The target was a bacterial reactive intermediate/imine deaminase.

Target sequence: MEKTVIKTNKAPVPVARYSQGIKIGNMLYTQGTIALDPQTNKMVEGDIIVQTKRVFESLTAILDSAGMKPEDVIKANVYVSDLKDFQEFNKLYNAYFPADPPPVRTTVQAKLPLNALVEVEVVAWKA

Starting antibody Fv, with heavy chain (HC) and light chain (LC) each numbered sequentially: VH: EVQLVESGGGLVQPGRSLKLSCLASGSGSSLGRMKWIRQAPGKGLEWVASILNSGSMTYYADTVKGRFTISRDNARNTLYLQMTSLRSEDTALYYCAAELYSSKSSMQEFWGPGTVVTVSS VL: EIVLTQSPTTMAASPGEKVTLNCLASSSIEYITWYQQKSGASPKLWIYGTSKLASGVPNRFSGSGSGTSYSLAISSMEAEDVATYYCLHDLFKYPHTFGAGTKLELK

Predicted complex (target, then binder):
Amino acid sequence: MEKTVIKTNKAPVPVARYSQGIKIGNMLYTQGTIALDPQTNKMVEGDIIVQTKRVFESLTAILDSAGMKPEDVIKANVYVSDLKDFQEFNKLYNAYFPADPPPVRTTVQAKLPLNALVEVEVVAWKA
Amino acid sequence: EVQLVESGGGLVQPGRSLKLSCLASGSGSSLGRMKWIRQAPGKGLEWVASILNSGSMTYYADTVKGRFTISRDNARNTLYLQMTSLRSEDTALYYCAAELYSSKSSMQEFWGPGTVVTVSS
Amino acid sequence: EIVLTQSPTTMAASPGEKVTLNCLASSSIEYITWYQQKSGASPKLWIYGTSKLASGVPNRFSGSGSGTSYSLAISSMEAEDVATYYCLHDLFKYPHTFGAGTKLELK
């Protein structure tokens, strides 16, 4: 199995030494994604709804570059800066992953880069 | 100040095709999800199609599925709607709308003035 | 597909009156978006995330609801609030659906 680096300008370009995604065989591993604008590479400073939408648009761009869709996601790691935002985040999360079975999931509170409200990384698999 | 301008509407006979365009200008930030919304004369709003920023994830209302194709050219900041097998019930004002990624704290969404499509014998 | 039922179809209010517009979903949804459309104009994003006011929307507007029942309220009607208001289910779940709209008039 060969390792393929996933790059797209429809998601924020890396600002440090990491890849947006790595595909090996039928598996894709993505970066942790915060709400950066892919054109300016600056933080979108909106509320949890605005930031979560930007995060999922970036993840969708990374998935698409690997020939995958949100329905191919099998694992989601979620980091929120304040758990008071958890229920609002979940509304968007549930809408993004409506298919059965949903991805396996971990959600924790953490201080995030650039005062981001949310960061998400996913693992995807497609036969 | 983002501005959206639709074009390509007109009068056509049933069964014919039209391609609508929507040009976005004035954005310093990326446009997110874009969509076509239509409004028949004297009627409410109807969602027609959406396309994500990536350009490959597209979604359609059941009433247009198989006949309409949404696409976008991010390099030209242009959204398209290819309409085929047009019917009289497709007669409407067609709006283009786009979400804007920005540093603002509130959600921003911009709409064009629309382009009129009339399908009549 | 989610069907949104807006009520009332038409409403008239005097200046200063409280106004409540309703949007009922056919099954439980996560949140609702509201649009304002004035006669002869394009719709404007008014409320997103059920309760968040879009940029430039006066504080007299509010949104609320959960599950299947959502509303838009105006604490004190003003003449500039005359418009048709549409609710929309527009998250990542497709197809998206609009309600039929509520036309708000000045009494």

All structures and binding outcomes here were predicted from modeled complexes, and none was measured.

Trial 1 combined HC Y101I with LC F92N and scored far below the starting design, our initial reference. HC Y101 had hydrogen-bonded to target E57, while LC F92 lay against target K53, F56, L92, A95 and Y96. A small polar asparagine seemed ill suited to that largely hydrophobic patch, but the variant could not be placed reliably.

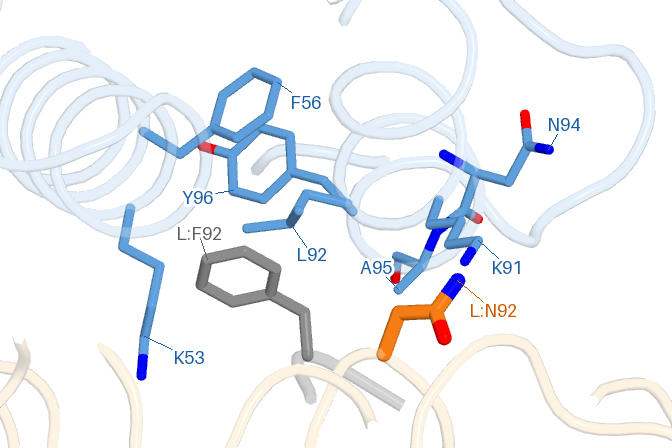
LC F92N overlaid on the earlier pose near target F56 and Y96, with the old side chain gray, the new one orange and target residues blue. Only one of the repeated predictions is pictured each time, with dashes for its possible hydrogen bonds; the description keeps to bonds found in a majority of the models.

Trial 2, with HC N53Q, S54Q and Y101I, scored above the reference and replaced it. Both longer CDR-H2 side chains found hydrogen bonds: HC Q53 to target D37 and R54, and HC Q54 to target Q39 and the N9 backbone. HC I101 gave up the bond to target E57 and rested against D37 and V44. Its presence here pointed to LC F92N as the likelier problem in trial 1.

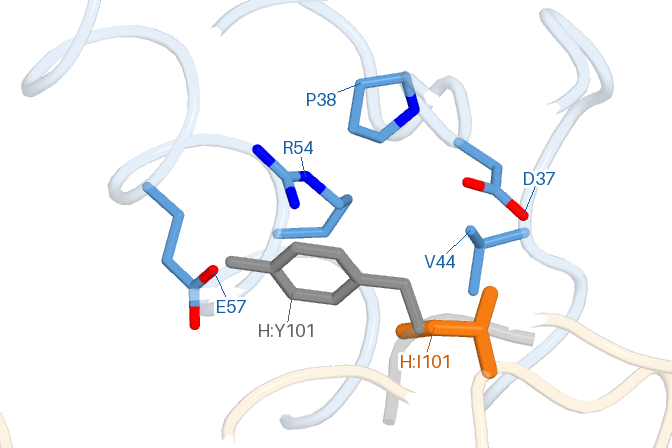
HC Y101I with target D37, V44, R54 and E57.

In trial 3, HC Q54W plus M107V was expected to reduce affinity sharply. The tryptophan touched target K10 but lost the glutamine's hydrogen bonds, and the shorter valine in CDR-H3 hardly reached target V50. Either loss could have mattered.

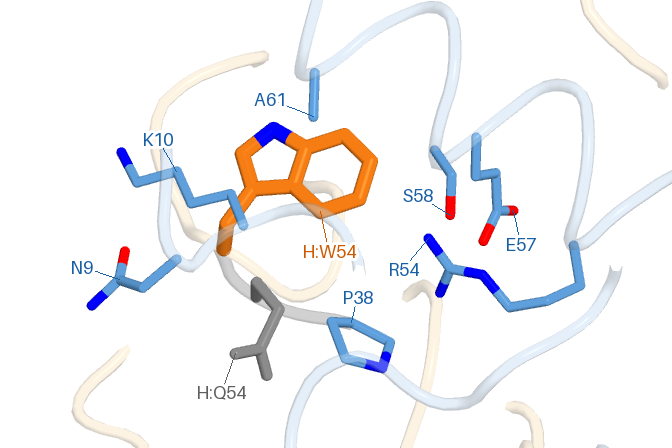
HC Q54W with target N9, K10 and P38.

Trial 4 paired HC Q53D with Q54W and scored level with the reference, which was retained. The aspartate formed a salt bridge with target R54, though close to the like-charged E57. The tryptophan now spread across target K10, E57, T60 and A61. It could evidently be accommodated in this setting, which cast some suspicion on HC M107V in trial 3.

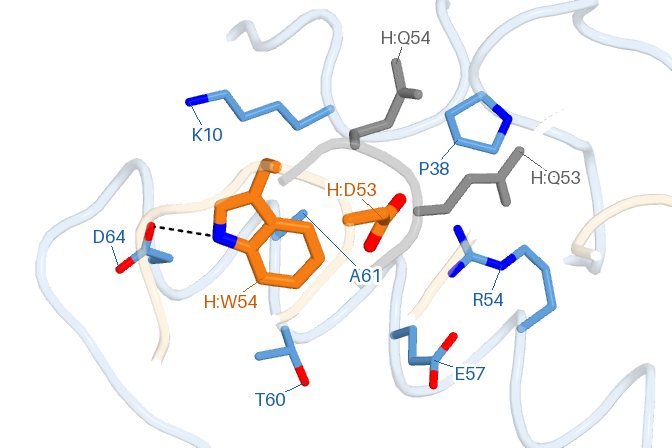
HC Q53D and Q54W with target K10, R54, E57, T60 and A61.

HC S105G, LC Y31K and LC L91W made up trial 5, which scored far below the reference. HC S105 had shared a backbone hydrogen bond with target D47, and the LC residues had covered target L92 and A95. Added charge or bulk may have disturbed that nonpolar surface, but no dependable complex emerged to show it.

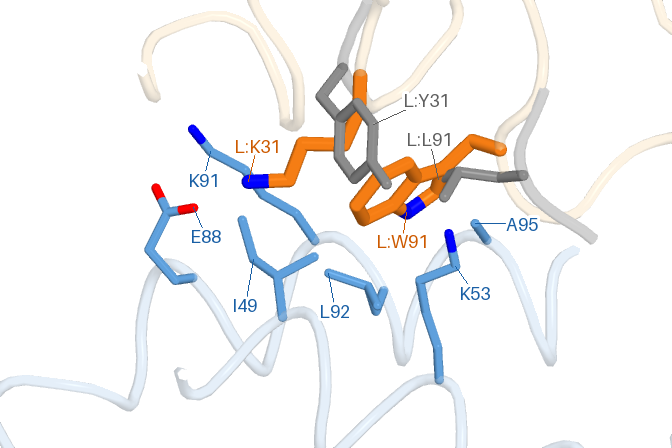
LC L91W and Y31K overlaid on the earlier pose near target L92 and A95.

Trial 6 introduced HC S30D and S56D, for a large expected reduction in affinity. HC S30, in CDR-H1, had hydrogen-bonded to target D37 and Q39. Aspartate lost those bonds and placed a negative charge beside D37, a plausible source of repulsion. HC D56 stayed against target K10 but left A61.

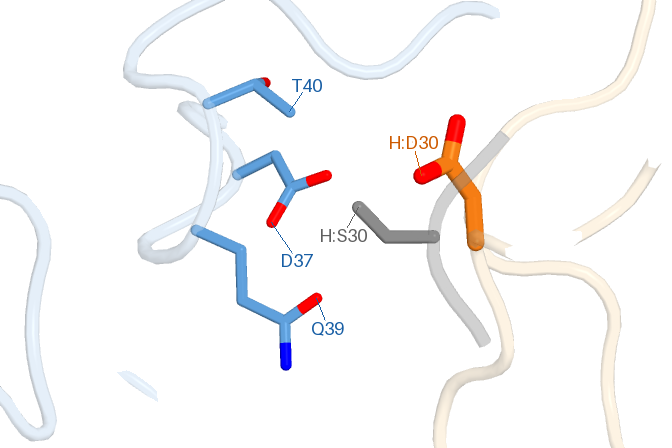
HC S30D with target D37, Q39 and T40.

With HC L52V and LC Y48E, trial 7 scored well below the reference. The valine kept the leucine's contact with target E57. LC Y48, a framework residue, had covered target I49 and hydrogen-bonded to D47. Glutamate did neither and paired with target K53, while HC E99 lost its own salt bridge to that lysine. The new ion pair may simply have displaced an existing one, at the cost of hydrophobic contact.

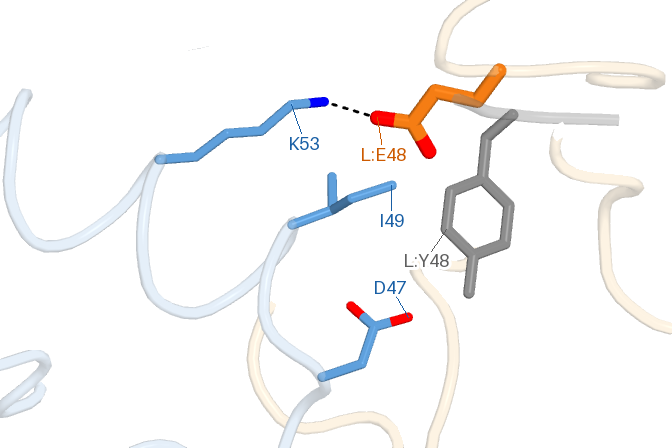
LC Y48E with target D47, I49 and K53.

Trial 8, HC Q54A with LC Y48I, was expected to leave affinity about unchanged, so the reference stood. Alanine preserved the backbone hydrogen bond to target K10, suggesting that the glutamine's side-chain bonds were dispensable. Isoleucine still covered target I49, and a new salt bridge from LC K52 to target D47 may have offset the tyrosine's lost hydrogen bond.

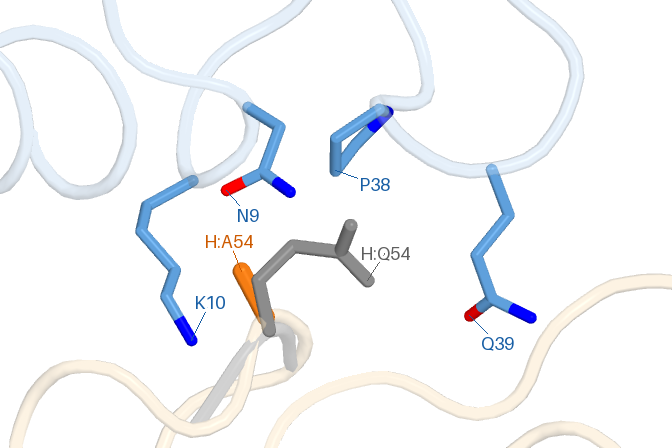
HC Q54A with target N9, K10, P38 and Q39.

Trial 9 brought together HC L52M, LC G49T and LC L91R and scored far below the reference. The original residues had sat against target E57, at the edge of I49 and E88, and against A95, respectively. Larger side chains might have crowded these sites, but the modeled placement was too uncertain to tell.

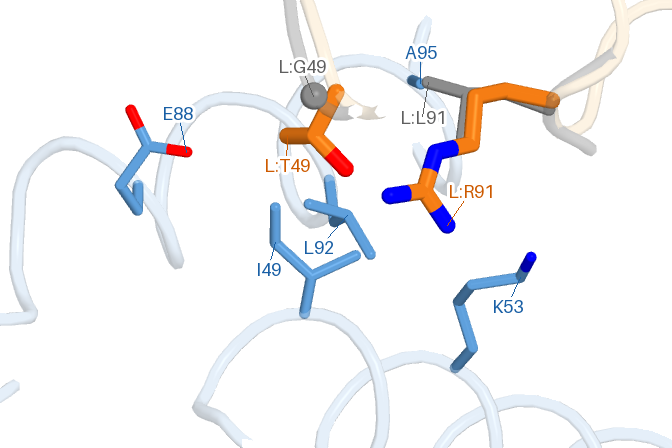
LC L91R and G49T overlaid on the earlier pose near target I49, E88 and A95.

In trial 10, HC S30A and S106K were expected to reduce affinity. Without the serine hydroxyl, HC A30 made no hydrogen bonds to target D37 or Q39, while the lysine only brushed target D47 and V50. Together with trial 6, this suggested that the hydroxyl was useful, although neither trial isolated it.

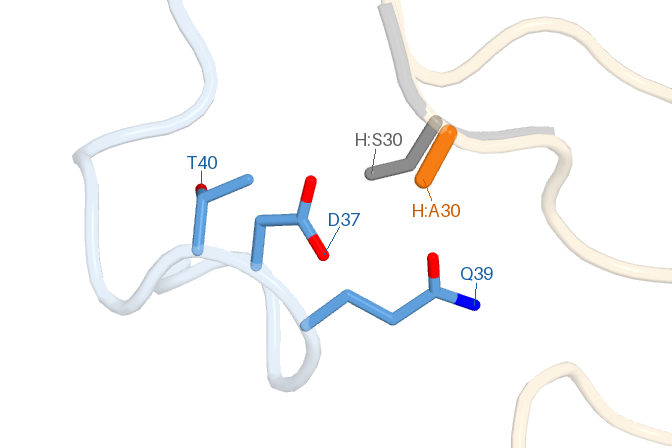
HC S30A with target D37, Q39 and T40.

HC S105R and LC Y48F, in trial 11, scored on a par with the reference and were not kept. Both gave up hydrogen bonds to target D47, but phenylalanine stayed against target I49. As in trial 8, hydrophobic coverage seemed more important at LC position 48 than the hydroxyl.

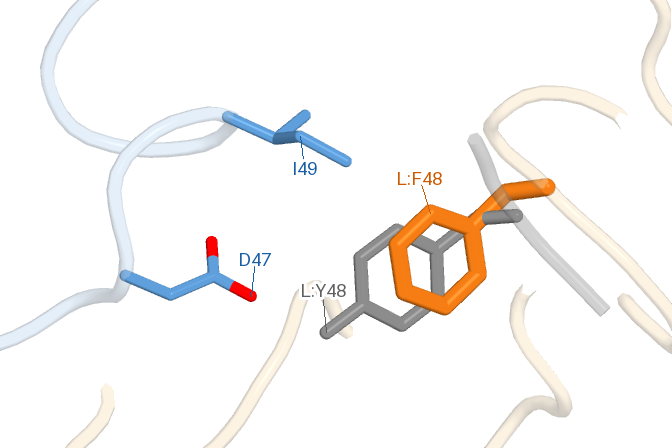
LC Y48F with target D47 and I49.

For trial 12, the substitutions HC Q53H, S102K and S105K gave a steep expected reduction in affinity. Histidine remained against target P38 and Q39 but lost the hydrogen bonds to D37 and R54, and neighboring HC Q54 lost bonds too. Neither lysine formed a salt bridge, so little appeared to compensate for the weakened CDR-H2 network.

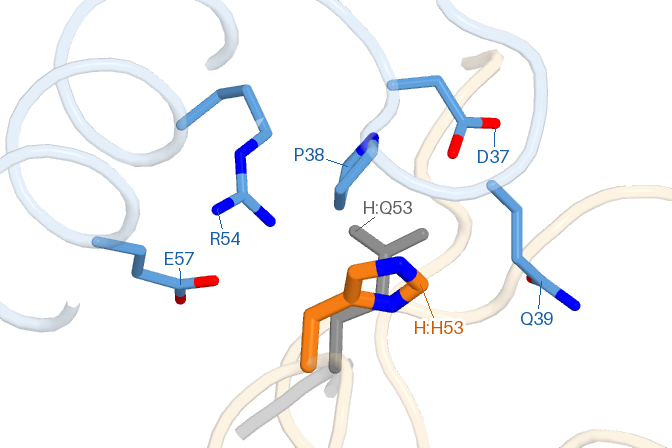
HC Q53H with target D37, P38, Q39 and R54.

Trial 13 carried HC S102G, LC E30Q and LC F92T, and it scored far below the reference. HC position 102 remained peripheral, and LC Q30 kept the glutamate's contacts. Threonine, however, reached only target Y96, abandoning K53, F56, L92 and A95. Losing the aromatic ring in CDR-L3 was the likeliest cause.

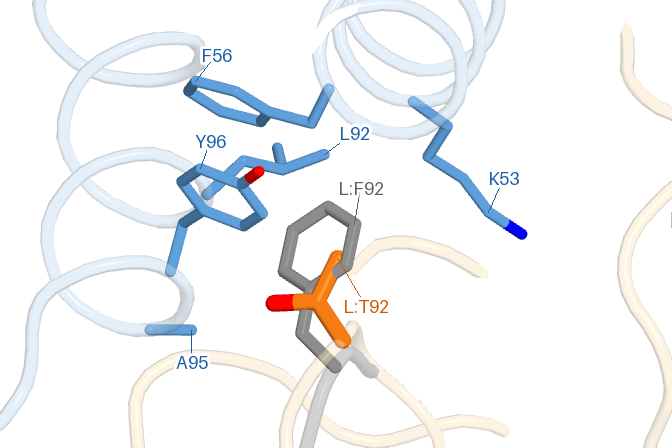
LC F92T with target K53, F56, L92, A95 and Y96.

In trial 14, HC R33S with LC Y31M was expected to enhance affinity, and this became the reference. Serine removed a positive charge that had sat near target K53. The flexible methionine in CDR-L1 extended the tyrosine's contact with target L92 to I49 and K91, and LC K52 gained a salt bridge with target E88. Reduced repulsion and a closer hydrophobic fit could both have contributed.

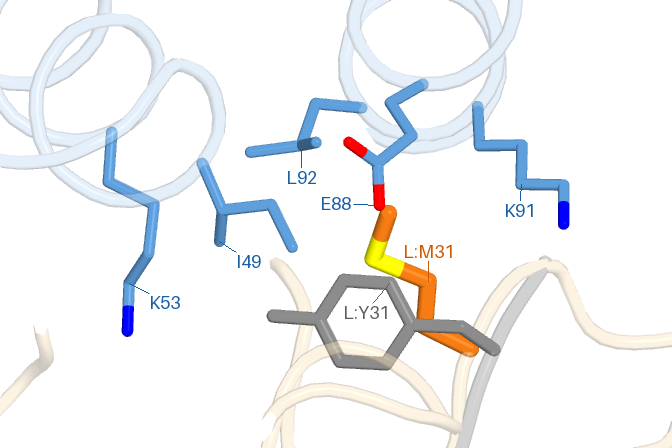
LC Y31M with target I49, K91 and L92.

Trial 15 made three LC substitutions, M31L, Y48E and K52I, and scored far below the new reference. All three original residues had touched target I49, and LC K52 had paired with target E88. No trustworthy complex was obtained, though the result again fitted the idea that glutamate was a poor partner for I49.

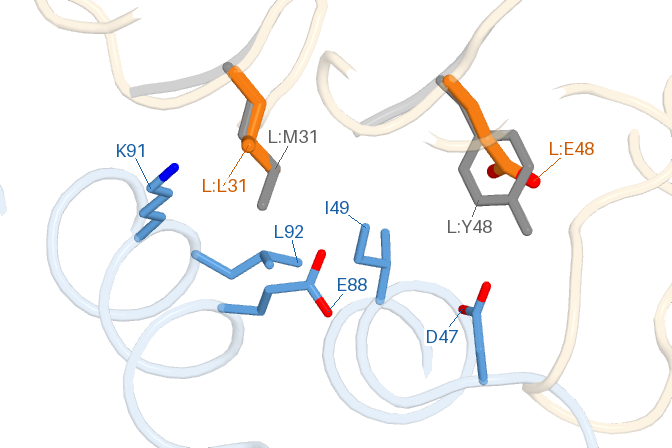
LC M31L and Y48E overlaid on the earlier pose near target D47, I49 and L92.

Trial 16, comprising HC S29L, M57S and S106R, scored above the reference and took its place. HC L29 gained a backbone hydrogen bond to target Q39, the arginine only skimmed target V50, and HC S57 largely withdrew from target T60 and D64. Nearby, HC S33 bonded to target K53, and HC Q53 traded its bond to target D37 for bonds to K10 and E57. The benefit may therefore have come indirectly, through resettled loops.

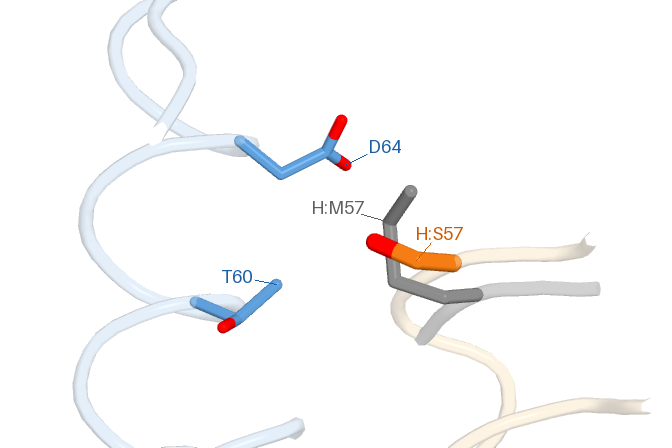
HC M57S with target T60 and D64.

HC S30G, HC E99Q and LC F92G, in trial 17, were expected to reduce affinity greatly. HC G30 lost the hydrogen bond to target D37, the neutral HC Q99 lost the salt bridges to target K53 and R54, and LC G92 left the patch around target F56 and Y96. The damage could not be assigned to any one substitution.

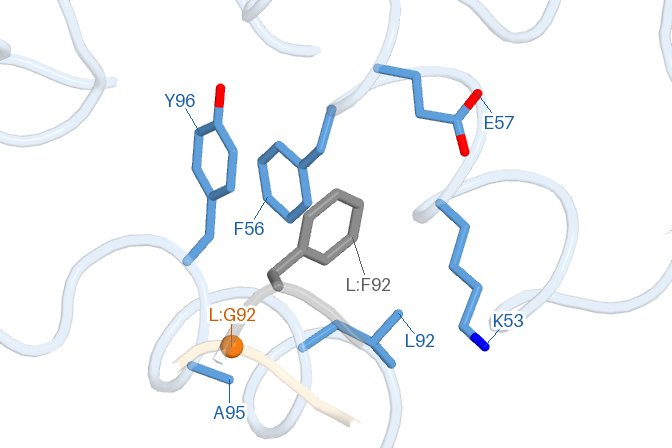
LC F92G with target K53, F56, E57 and Y96.

The best design was that of trial 16, which scored far above the start and had a confidently modeled interface. It carried HC S29L, R33S, N53Q, S54Q, M57S, Y101I and S106R, along with LC Y31M.

Final sequence: VH: EVQLVESGGGLVQPGRSLKLSCLASGSGLSLGSMKWIRQAPGKGLEWVASILQQGSSTYYADTVKGRFTISRDNARNTLYLQMTSLRSEDTALYYCAAELISSKSRMQEFWGPGTVVTVSS VL: EIVLTQSPTTMAASPGEKVTLNCLASSSIEMITWYQQKSGASPKLWIYGTSKLASGVPNRFSGSGSGTSYSLAISSMEAEDVATYYCLHDLFKYPHTFGAGTKLELK

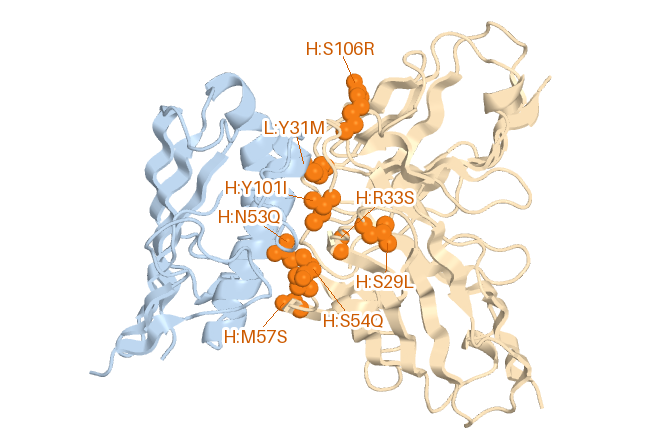
The final complex, with the target pale blue, the binder pale orange and side chains that differ from the start as orange spheres.

Since substitutions always came in groups, the lessons for single positions remain inferences. On the LC, the predictions favored hydrophobic coverage of the target's helices: an aromatic ring at position 92 against target F56 and Y96, methionine at 31 against target L92, and tyrosine, phenylalanine or isoleucine at 48 against target I49.

On the HC, they favored mostly polar partners: glutamate at 99 for target K53 and R54, a small neutral residue at 33 beside that lysine, serine at 30 for target D37, and glutamine at 53 to bond around target R54. Methionine at HC 107, against target V50, also looked worth keeping, whereas HC 54 appeared more forgiving.

The predictions argued against shrinking LC F92, putting charges at LC 31, 48 or 91, removing the HC S30 hydroxyl, or placing like charges beside target D37 and K53.